Biochemist: The target is a bacterial DUF4325 domain-containing protein.

Its sequence is: MKIDISKFGTTLISRPSGKEAFLAFKSNLVNIVKSETIELDFEKISVLAPAWADEFITPLVRIYGKKVLFLNTENPSVQATLNILKKSKES

The starting minibinder is: NNLEREERLRRFLRRLIRRVRRRARRLVRARGGGRVPTADEVDEHIEILQRDVAPLIPPEFLEEALHTILVTLIAVMEEEQREAEAAAQ

Computed backbone of the complex, before any changes:
């Protein structure tokens, strides 16, 4: 399953909007095949901040683990955000 | 025309980066520059920086300004972290 992250907006900064996006996305997962990979596509994203990503990406990875794949992450804010989430889990 | 808009944007971003770097450096050092920030700490810094520079942001450049603020803040955080690690050698 490939998900265009820009359907939630192109400037993804706030924790509340990240939480709302995850809840809306989660409600659409009812029919997802359990073995299916989830591909997150960041191609059209202008800004991704760690607070937004912590509300959307963190719980998604917790549920689906290695089945979550990150596509088109060349945007510097996307790279920095993903690194912050990874490093903050290290304590 | 497009060339004039591009020139205004480039000039605006240069001024924005200079101001954001100065303020970001102060924020990062006050919280221990070598420490890995949490998502909440980055969010707090973004809010402070946005408020400080809000009067400078033309509405037509809002997305570019937000991108620049975040990327500049993260670059400063990484620079301070590398500097602290080097000093610990």
């Amino acid at each position: 399953m490939k998900i265009d992250i820009s359907k939630f907006g192109t400037t993804l900064i706030s924790r509340p909007s990240g939480k709302e996006a995850f809840l809306a996305f989660k409600s659409n997962l009812v029919n997802i095949v359990k073995s299916e990979t989830i591909e997150l596509d960041f191609e059209k994203i202008s800004v991704l901040a760690p607070a937004w990503a912590d509300e959307f990406i963190t719980p998604l990875v917790r549920i689906y683990g290695k089945k979550v794949l990150f596509l088109n992450t060349e945007n510097p804010s996307v790279q920095a955000t993903l690194n912050i989430l990874k490093k903050s889990k290290e304590s | 025309n497009n060339l004039e808009r591009e020139e205004r944007l480039r000039r605006f971003l240069r001024r924005l980066i200079r101001r954001v770097r100065r303020r970001a450096r102060r924020l990062v050092r006050a919280r221990g520059g070598g420490r890995v920030p949490t998502a909440d700490e980055v969010d707090e810094h973004i809010e402070i920086l946005q408020r400080d520079v809000a009067p400078l942001i033309p509405p037509e450049f809002l997305e570019e300004a937000l991108h620049t603020i975040l990327v500049t803040l993260i670059a400063v955080m990484e620079e301070e972290q590398r500097e602290a690690e080097a000093a610990a050698q």

Structural biologist: All the structures and outcomes we discuss are computed predictions, and none is an experimental measurement.

Biochemist: What happens when the binder carries p.His67Phe and p.Ile74Val?

Structural biologist: Predicted affinity decreases. Both positions lie in the binder's third helix, where His67 touches target Val47, and Ile74 meets target Ala80 and Ile84. Phenylalanine removes histidine's polar nitrogens, and valine shortens a hydrophobic contact. The mutant has no reliable placement on the target, and I can't separate the two effects.

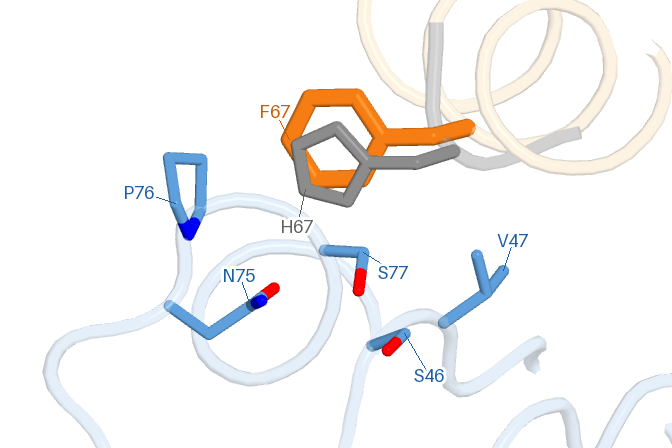
The p.His67Phe site near target Val47, Asn75 and Pro76, with the old side chain gray, the new one orange and target residues blue. Here and below, any dashes link polar atoms that lie close in one sampled model; the description keeps to bonds found in a majority of the models.

Biochemist: How about p.Asp40Glu with p.Leu66Val?

Structural biologist: Predicted affinity falls sharply. In the parent sequence, Asp40 in the second helix forms a salt bridge with target Arg15, while Leu66 in the third rests against target Ile13. Glutamate keeps the charge but extends it, and valine has less reach than leucine. Either could spoil the fit, though the new geometry is uncertain.

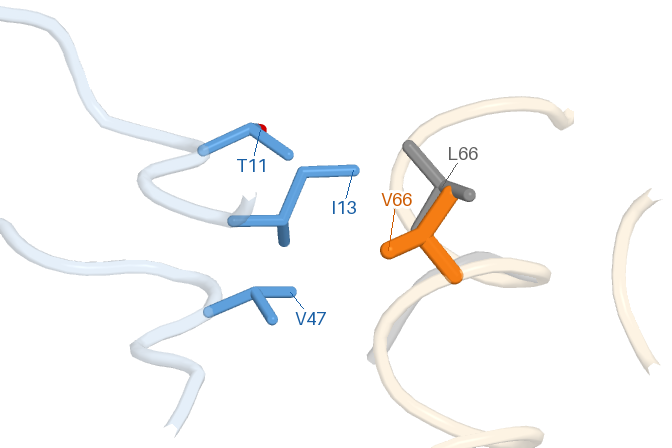
The p.Leu66Val edit beside target Thr11, Ile13 and Val47.

Biochemist: And p.Asp40Leu together with p.Leu70Ser?

Structural biologist: There is a large decrease in predicted affinity, with no dependable bound structure. Leucine cannot replace the charge pairing with target Arg15. Meanwhile, Leu70 in the binder's third helix normally lies against target Val47, Ala49 and Ser77, a patch that small, polar serine would probably cover poorly.

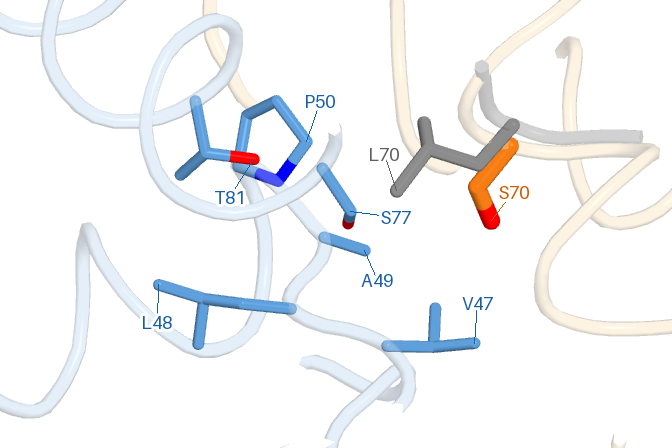
The p.Leu70Ser edit among target Val47, Ala49, Pro50 and Ser77.

Biochemist: What do p.Asp40Lys and p.Glu63Ala do?

Structural biologist: They make predicted affinity fall steeply. Lysine puts a positive charge where the binder faces target Arg15, and alanine cannot make the hydrogen bond from third-helix Glu63 to target Thr10. Both are plausible penalties, but there is no trustworthy complex to check them against.

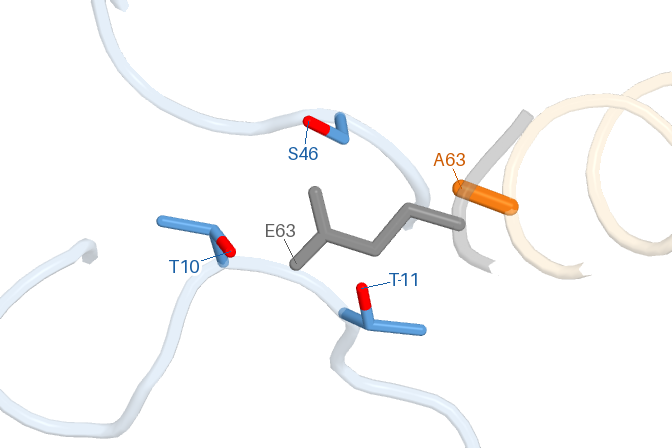
The p.Glu63Ala edit with target Thr10, Thr11 and Ser46.

Biochemist: What about p.Ala39Tyr alone?

Structural biologist: Predicted affinity decreases greatly. Binder Ala39, in the second helix, sits against target Pro50 and Asp54. The mutant's position is unresolved, but I suspect this snug spot has no room for a large aromatic ring.

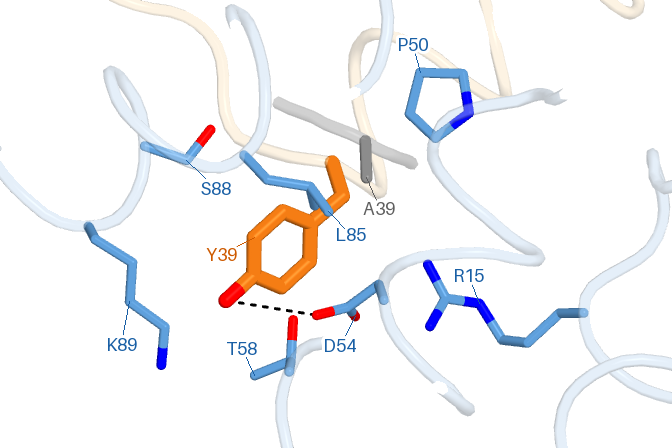
The p.Ala39Tyr edit near target Arg15, Pro50 and Asp54.

Biochemist: How does p.His67Phe fare by itself?

Structural biologist: Predicted affinity falls a long way, and no convincing complex emerges. Histidine touches target Val47 near polar target residues such as Asn75, so a purely hydrophobic ring may suit these surroundings poorly. The fall is larger than with p.Ile74Val alongside, which the contacts don't explain.

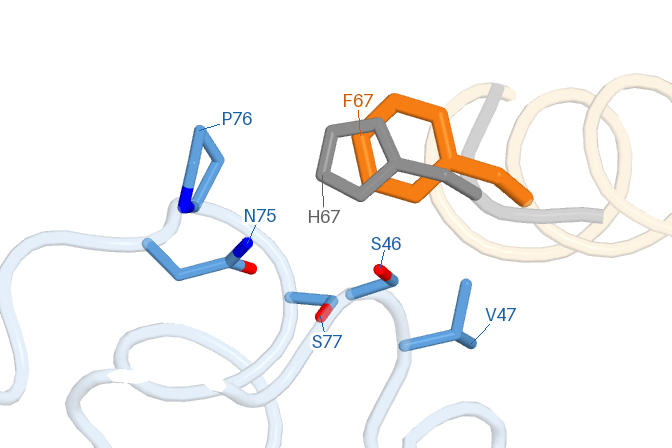
The p.His67Phe edit amid target Ser46, Val47, Asn75, Pro76 and Ser77.

Biochemist: Suppose the mutant has p.Leu66Lys and p.Ile74Leu.

Structural biologist: Its predicted affinity decreases. Lysine brings a charge toward hydrophobic target Ile13, while leucine changes the branching of the side chain facing target Ala80 and Ile84. Either might matter, but how this mutant sits is unclear.

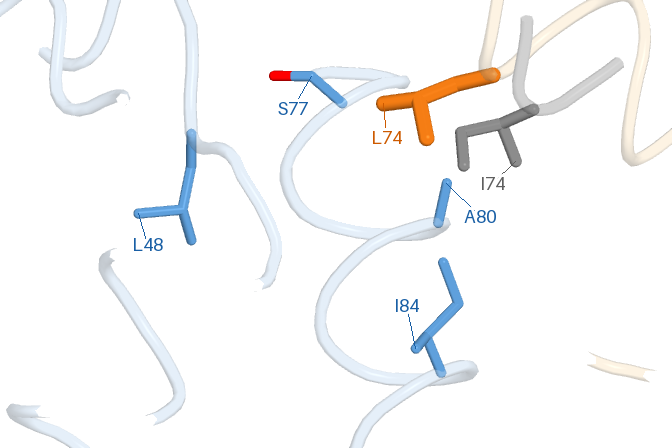
The p.Ile74Leu edit with target Leu48, Ser77, Ala80 and Ile84.

Biochemist: What is the result for p.Leu66Ala?

Structural biologist: A large fall in predicted affinity. Alanine's methyl group probably cannot cover target Ile13 as leucine does. Although the bound arrangement is uncertain, this single edit suggests that binder position 66 needs a longer nonpolar side chain.

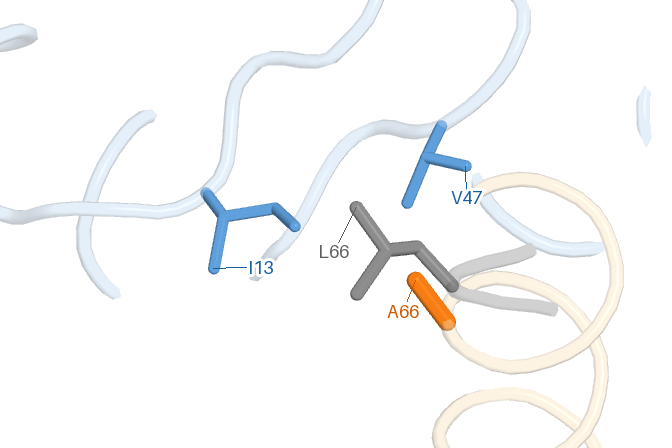
The p.Leu66Ala edit next to target Ile13 and Val47.

Biochemist: And for p.Ile69Val?

Structural biologist: Predicted affinity falls. Ile69, in the binder's third helix, has no consistent contact with the target, and the mutant can't be placed reliably, so contacts offer no explanation. Perhaps the extra carbon supports the binder's own fold.

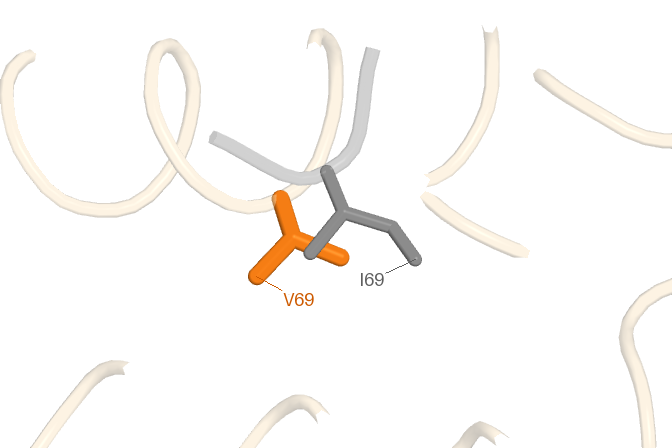
The p.Ile69Val edit, with no target residue near enough to draw.

Biochemist: What does p.Leu70Phe give?

Structural biologist: A decrease in predicted affinity, without a well-defined complex. Phenylalanine is still hydrophobic, but its broad, rigid ring may fit less well against target Val47, Ala49 and Ser77. Shape seems to count here.

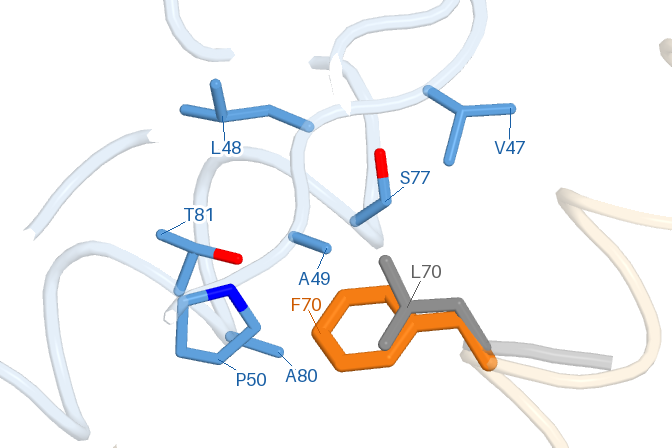
The p.Leu70Phe edit near target Val47, Ala49, Ser77 and Ala80.

Biochemist: How about combining p.Asp40Ala and p.His67Arg?

Structural biologist: Predicted affinity decreases, so the starting design remains the parent sequence. Alanine gives up the salt bridge to target Arg15, and a long, charged arginine replaces the compact ring beside target Val47. With paired edits and no clear binding mode, I can't apportion the loss.

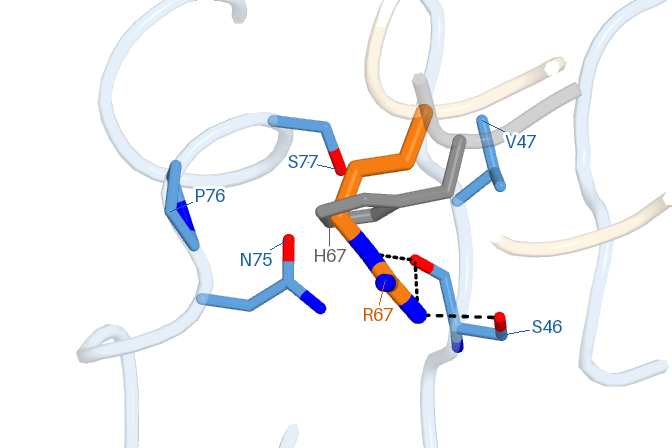
The p.His67Arg edit beside target Val47, Asn75 and Pro76.

Biochemist: What happens with p.Ala39Pro?

Structural biologist: Predicted affinity rises sharply, and this mutant becomes the parent sequence. Proline touches target Pro50 and Asp54, just as alanine does, so the contact partners alone don't explain the gain. Its compact ring may fill the space without tyrosine's bulk, and its restricted backbone may steady the beginning of the binder's second helix.

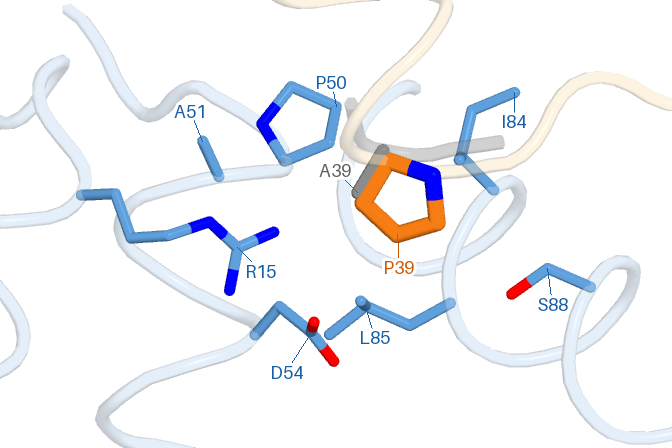
The p.Ala39Pro edit among target Pro50, Asp54 and Ile84.

Biochemist: With Pro39 carried forward, what does p.Glu78Asp do?

Structural biologist: Predicted affinity falls. Glu78, in the binder's third helix, only grazes target Lys87, and aspartate makes no lasting target contact. The charge is unchanged, so the loss probably reflects shorter reach.

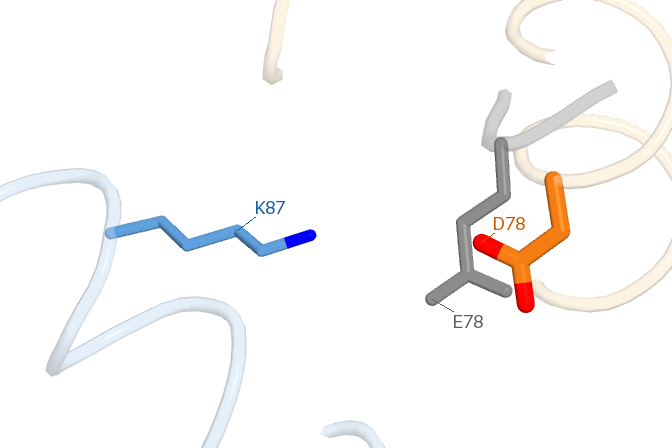
The p.Glu78Asp edit and target Lys87.

Biochemist: And p.Leu70Met?

Structural biologist: Predicted affinity decreases steeply. In this parent sequence, leucine touches target Ala49 and Ser77, whereas methionine meets target Val47, Ala49 and Pro50. Elsewhere, binder His67 loses target Pro76, binder Val71 loses target Ser77, and the hydrogen bond from binder Glu63 to target Thr11 becomes a simple contact. The longer, flexible side chain seems to disturb how the third helix sits.

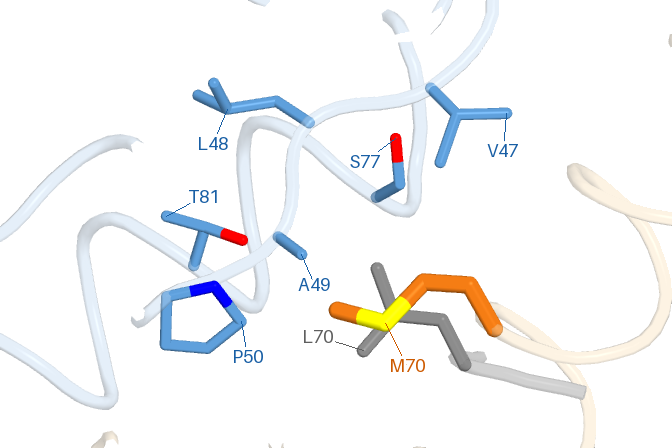
The p.Leu70Met edit with target Val47, Ala49, Pro50 and Ser77.

Biochemist: What about p.Asp43Val plus p.Val71Leu?

Structural biologist: That pair brings a large fall in predicted affinity. Asp43 in the binder's second helix lies against target Ala51, and Val71 in the third against target Pro76 and Ser77. Valine removes a charge and branches near the backbone, while leucine adds bulk. Either could disrupt a close fit, but no credible complex is available to tell.

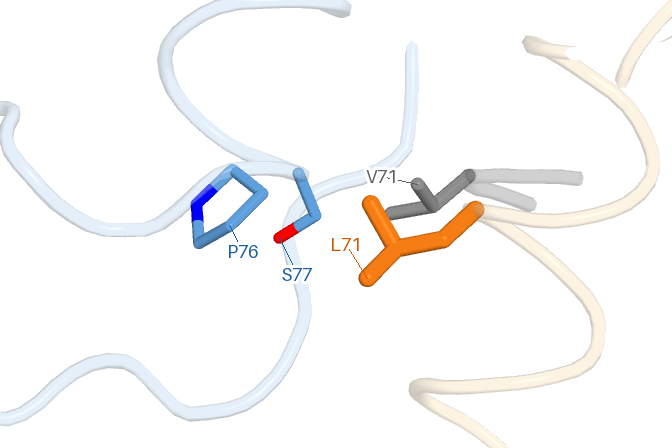
The p.Val71Leu edit beside target Pro76 and Ser77.

Biochemist: How does p.Leu66Val do as the only edit to this parent sequence?

Structural biologist: Predicted affinity falls greatly. Valine still reaches target Ile13, although binder Val42 loses its contact with target Ile84. Together with the alanine result, this suggests that merely touching Ile13 is insufficient, and that leucine's length helps seat the binder.

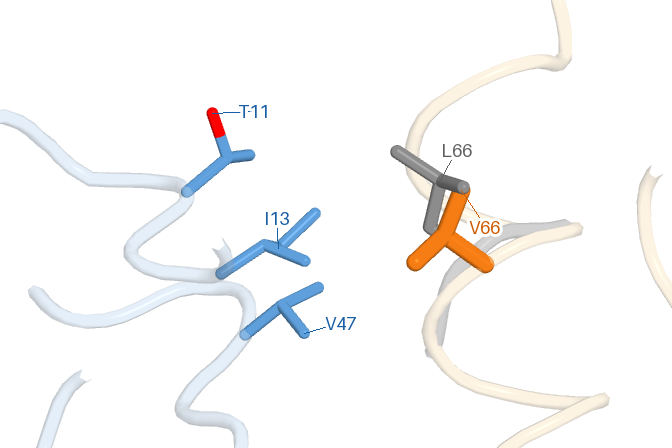
The p.Leu66Val edit near target Thr11, Ile13 and Val47.

Biochemist: What comes of p.Ile17Arg with p.Glu64Ala?

Structural biologist: Predicted affinity increases, and both edits join the parent sequence. Position 17 is in the binder's first helix and position 64 in its third. Neither contacts the target consistently, before or after, so the interface doesn't explain the gain. Alanine favors helices and both edits make the binder more positive, but I can credit neither alone.

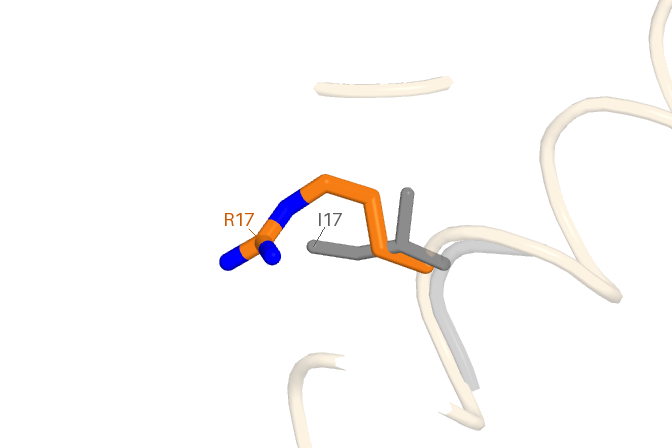
The p.Ile17Arg edit, with no target residue within drawing distance.

Biochemist: What about p.Ile46Phe?

Structural biologist: Predicted affinity increases greatly, and the edit is kept. Isoleucine at this second-helix position makes no persistent target contact, whereas phenylalanine reaches target Ile13. Binder Leu70 and Ile74 also gain contact with target Pro50, although Leu70 leaves target Ser77 and binder Val42 leaves target Ile84. The ring probably extends the hydrophobic cover that binder Leu66 gives Ile13.

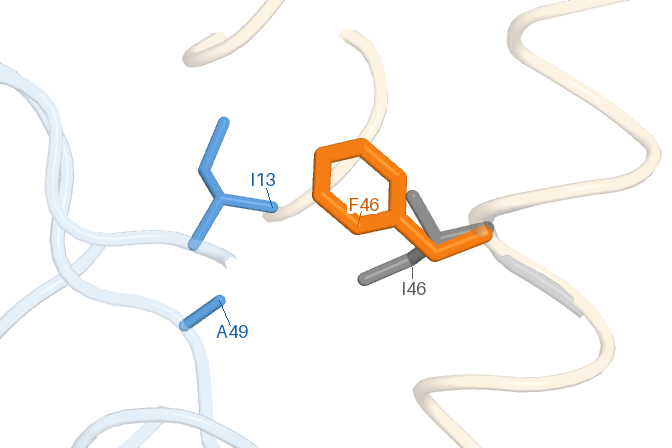
The p.Ile46Phe edit with target Ile13 and Ala49.

Biochemist: Which design is best overall?

Structural biologist: The one carrying p.Ile17Arg, p.Ala39Pro, p.Ile46Phe and p.Glu64Ala. Its predicted affinity is far above the starting design's, and its interface is modelled with confidence.

Its sequence is: NNLEREERLRRFLRRLRRRVRRRARRLVRARGGGRVPTPDEVDEHFEILQRDVAPLIPPEFLEAALHTILVTLIAVMEEEQREAEAAAQ

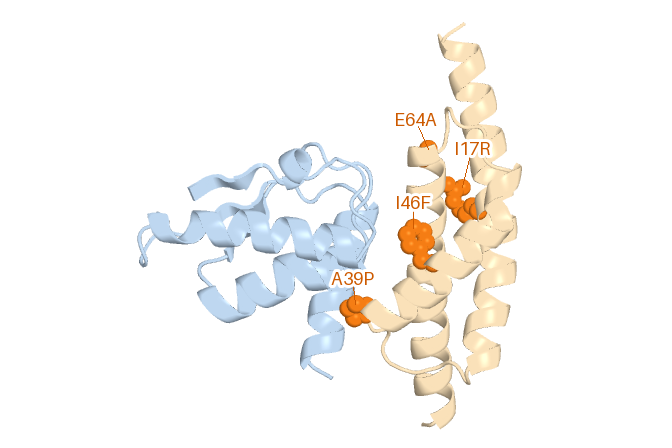
The whole final complex, with the target pale blue, the binder pale orange and side chains that differ from the start as orange spheres.

Biochemist: So what does this target want from a binder?

Structural biologist: The predictions favor a closely fitted hydrophobic center. On the binder, aromatic Phe46 and aliphatic Leu66 cover target Ile13. Binder Leu70 meets target Ala49 and Pro50, binder Ile74 meets target Pro50, Ala80 and Ile84, and binder Val71 rests on target Pro76 and Ser77. A compact proline suits binder position 39, against target Pro50, Asp54 and Ile84.

Around that center, they favor keeping the polar partners. Binder Asp40 pairs with target Arg15, and binder Glu63 hydrogen-bonds to target Thr10, Thr11 and Ser46, though neither acid is edited alone. Binder His67 hydrogen-bonds to target Asn75, and binder Glu78 to target Asn83.

The single edits argue against tyrosine at binder position 39, shorter side chains at 66, 69 or 78, phenylalanine at 67, and methionine or phenylalanine at 70. Added bulk is favored where it reaches new hydrophobic surface, as at 46, while at positions that already fit, even a conservative edit can sharply lower predicted affinity.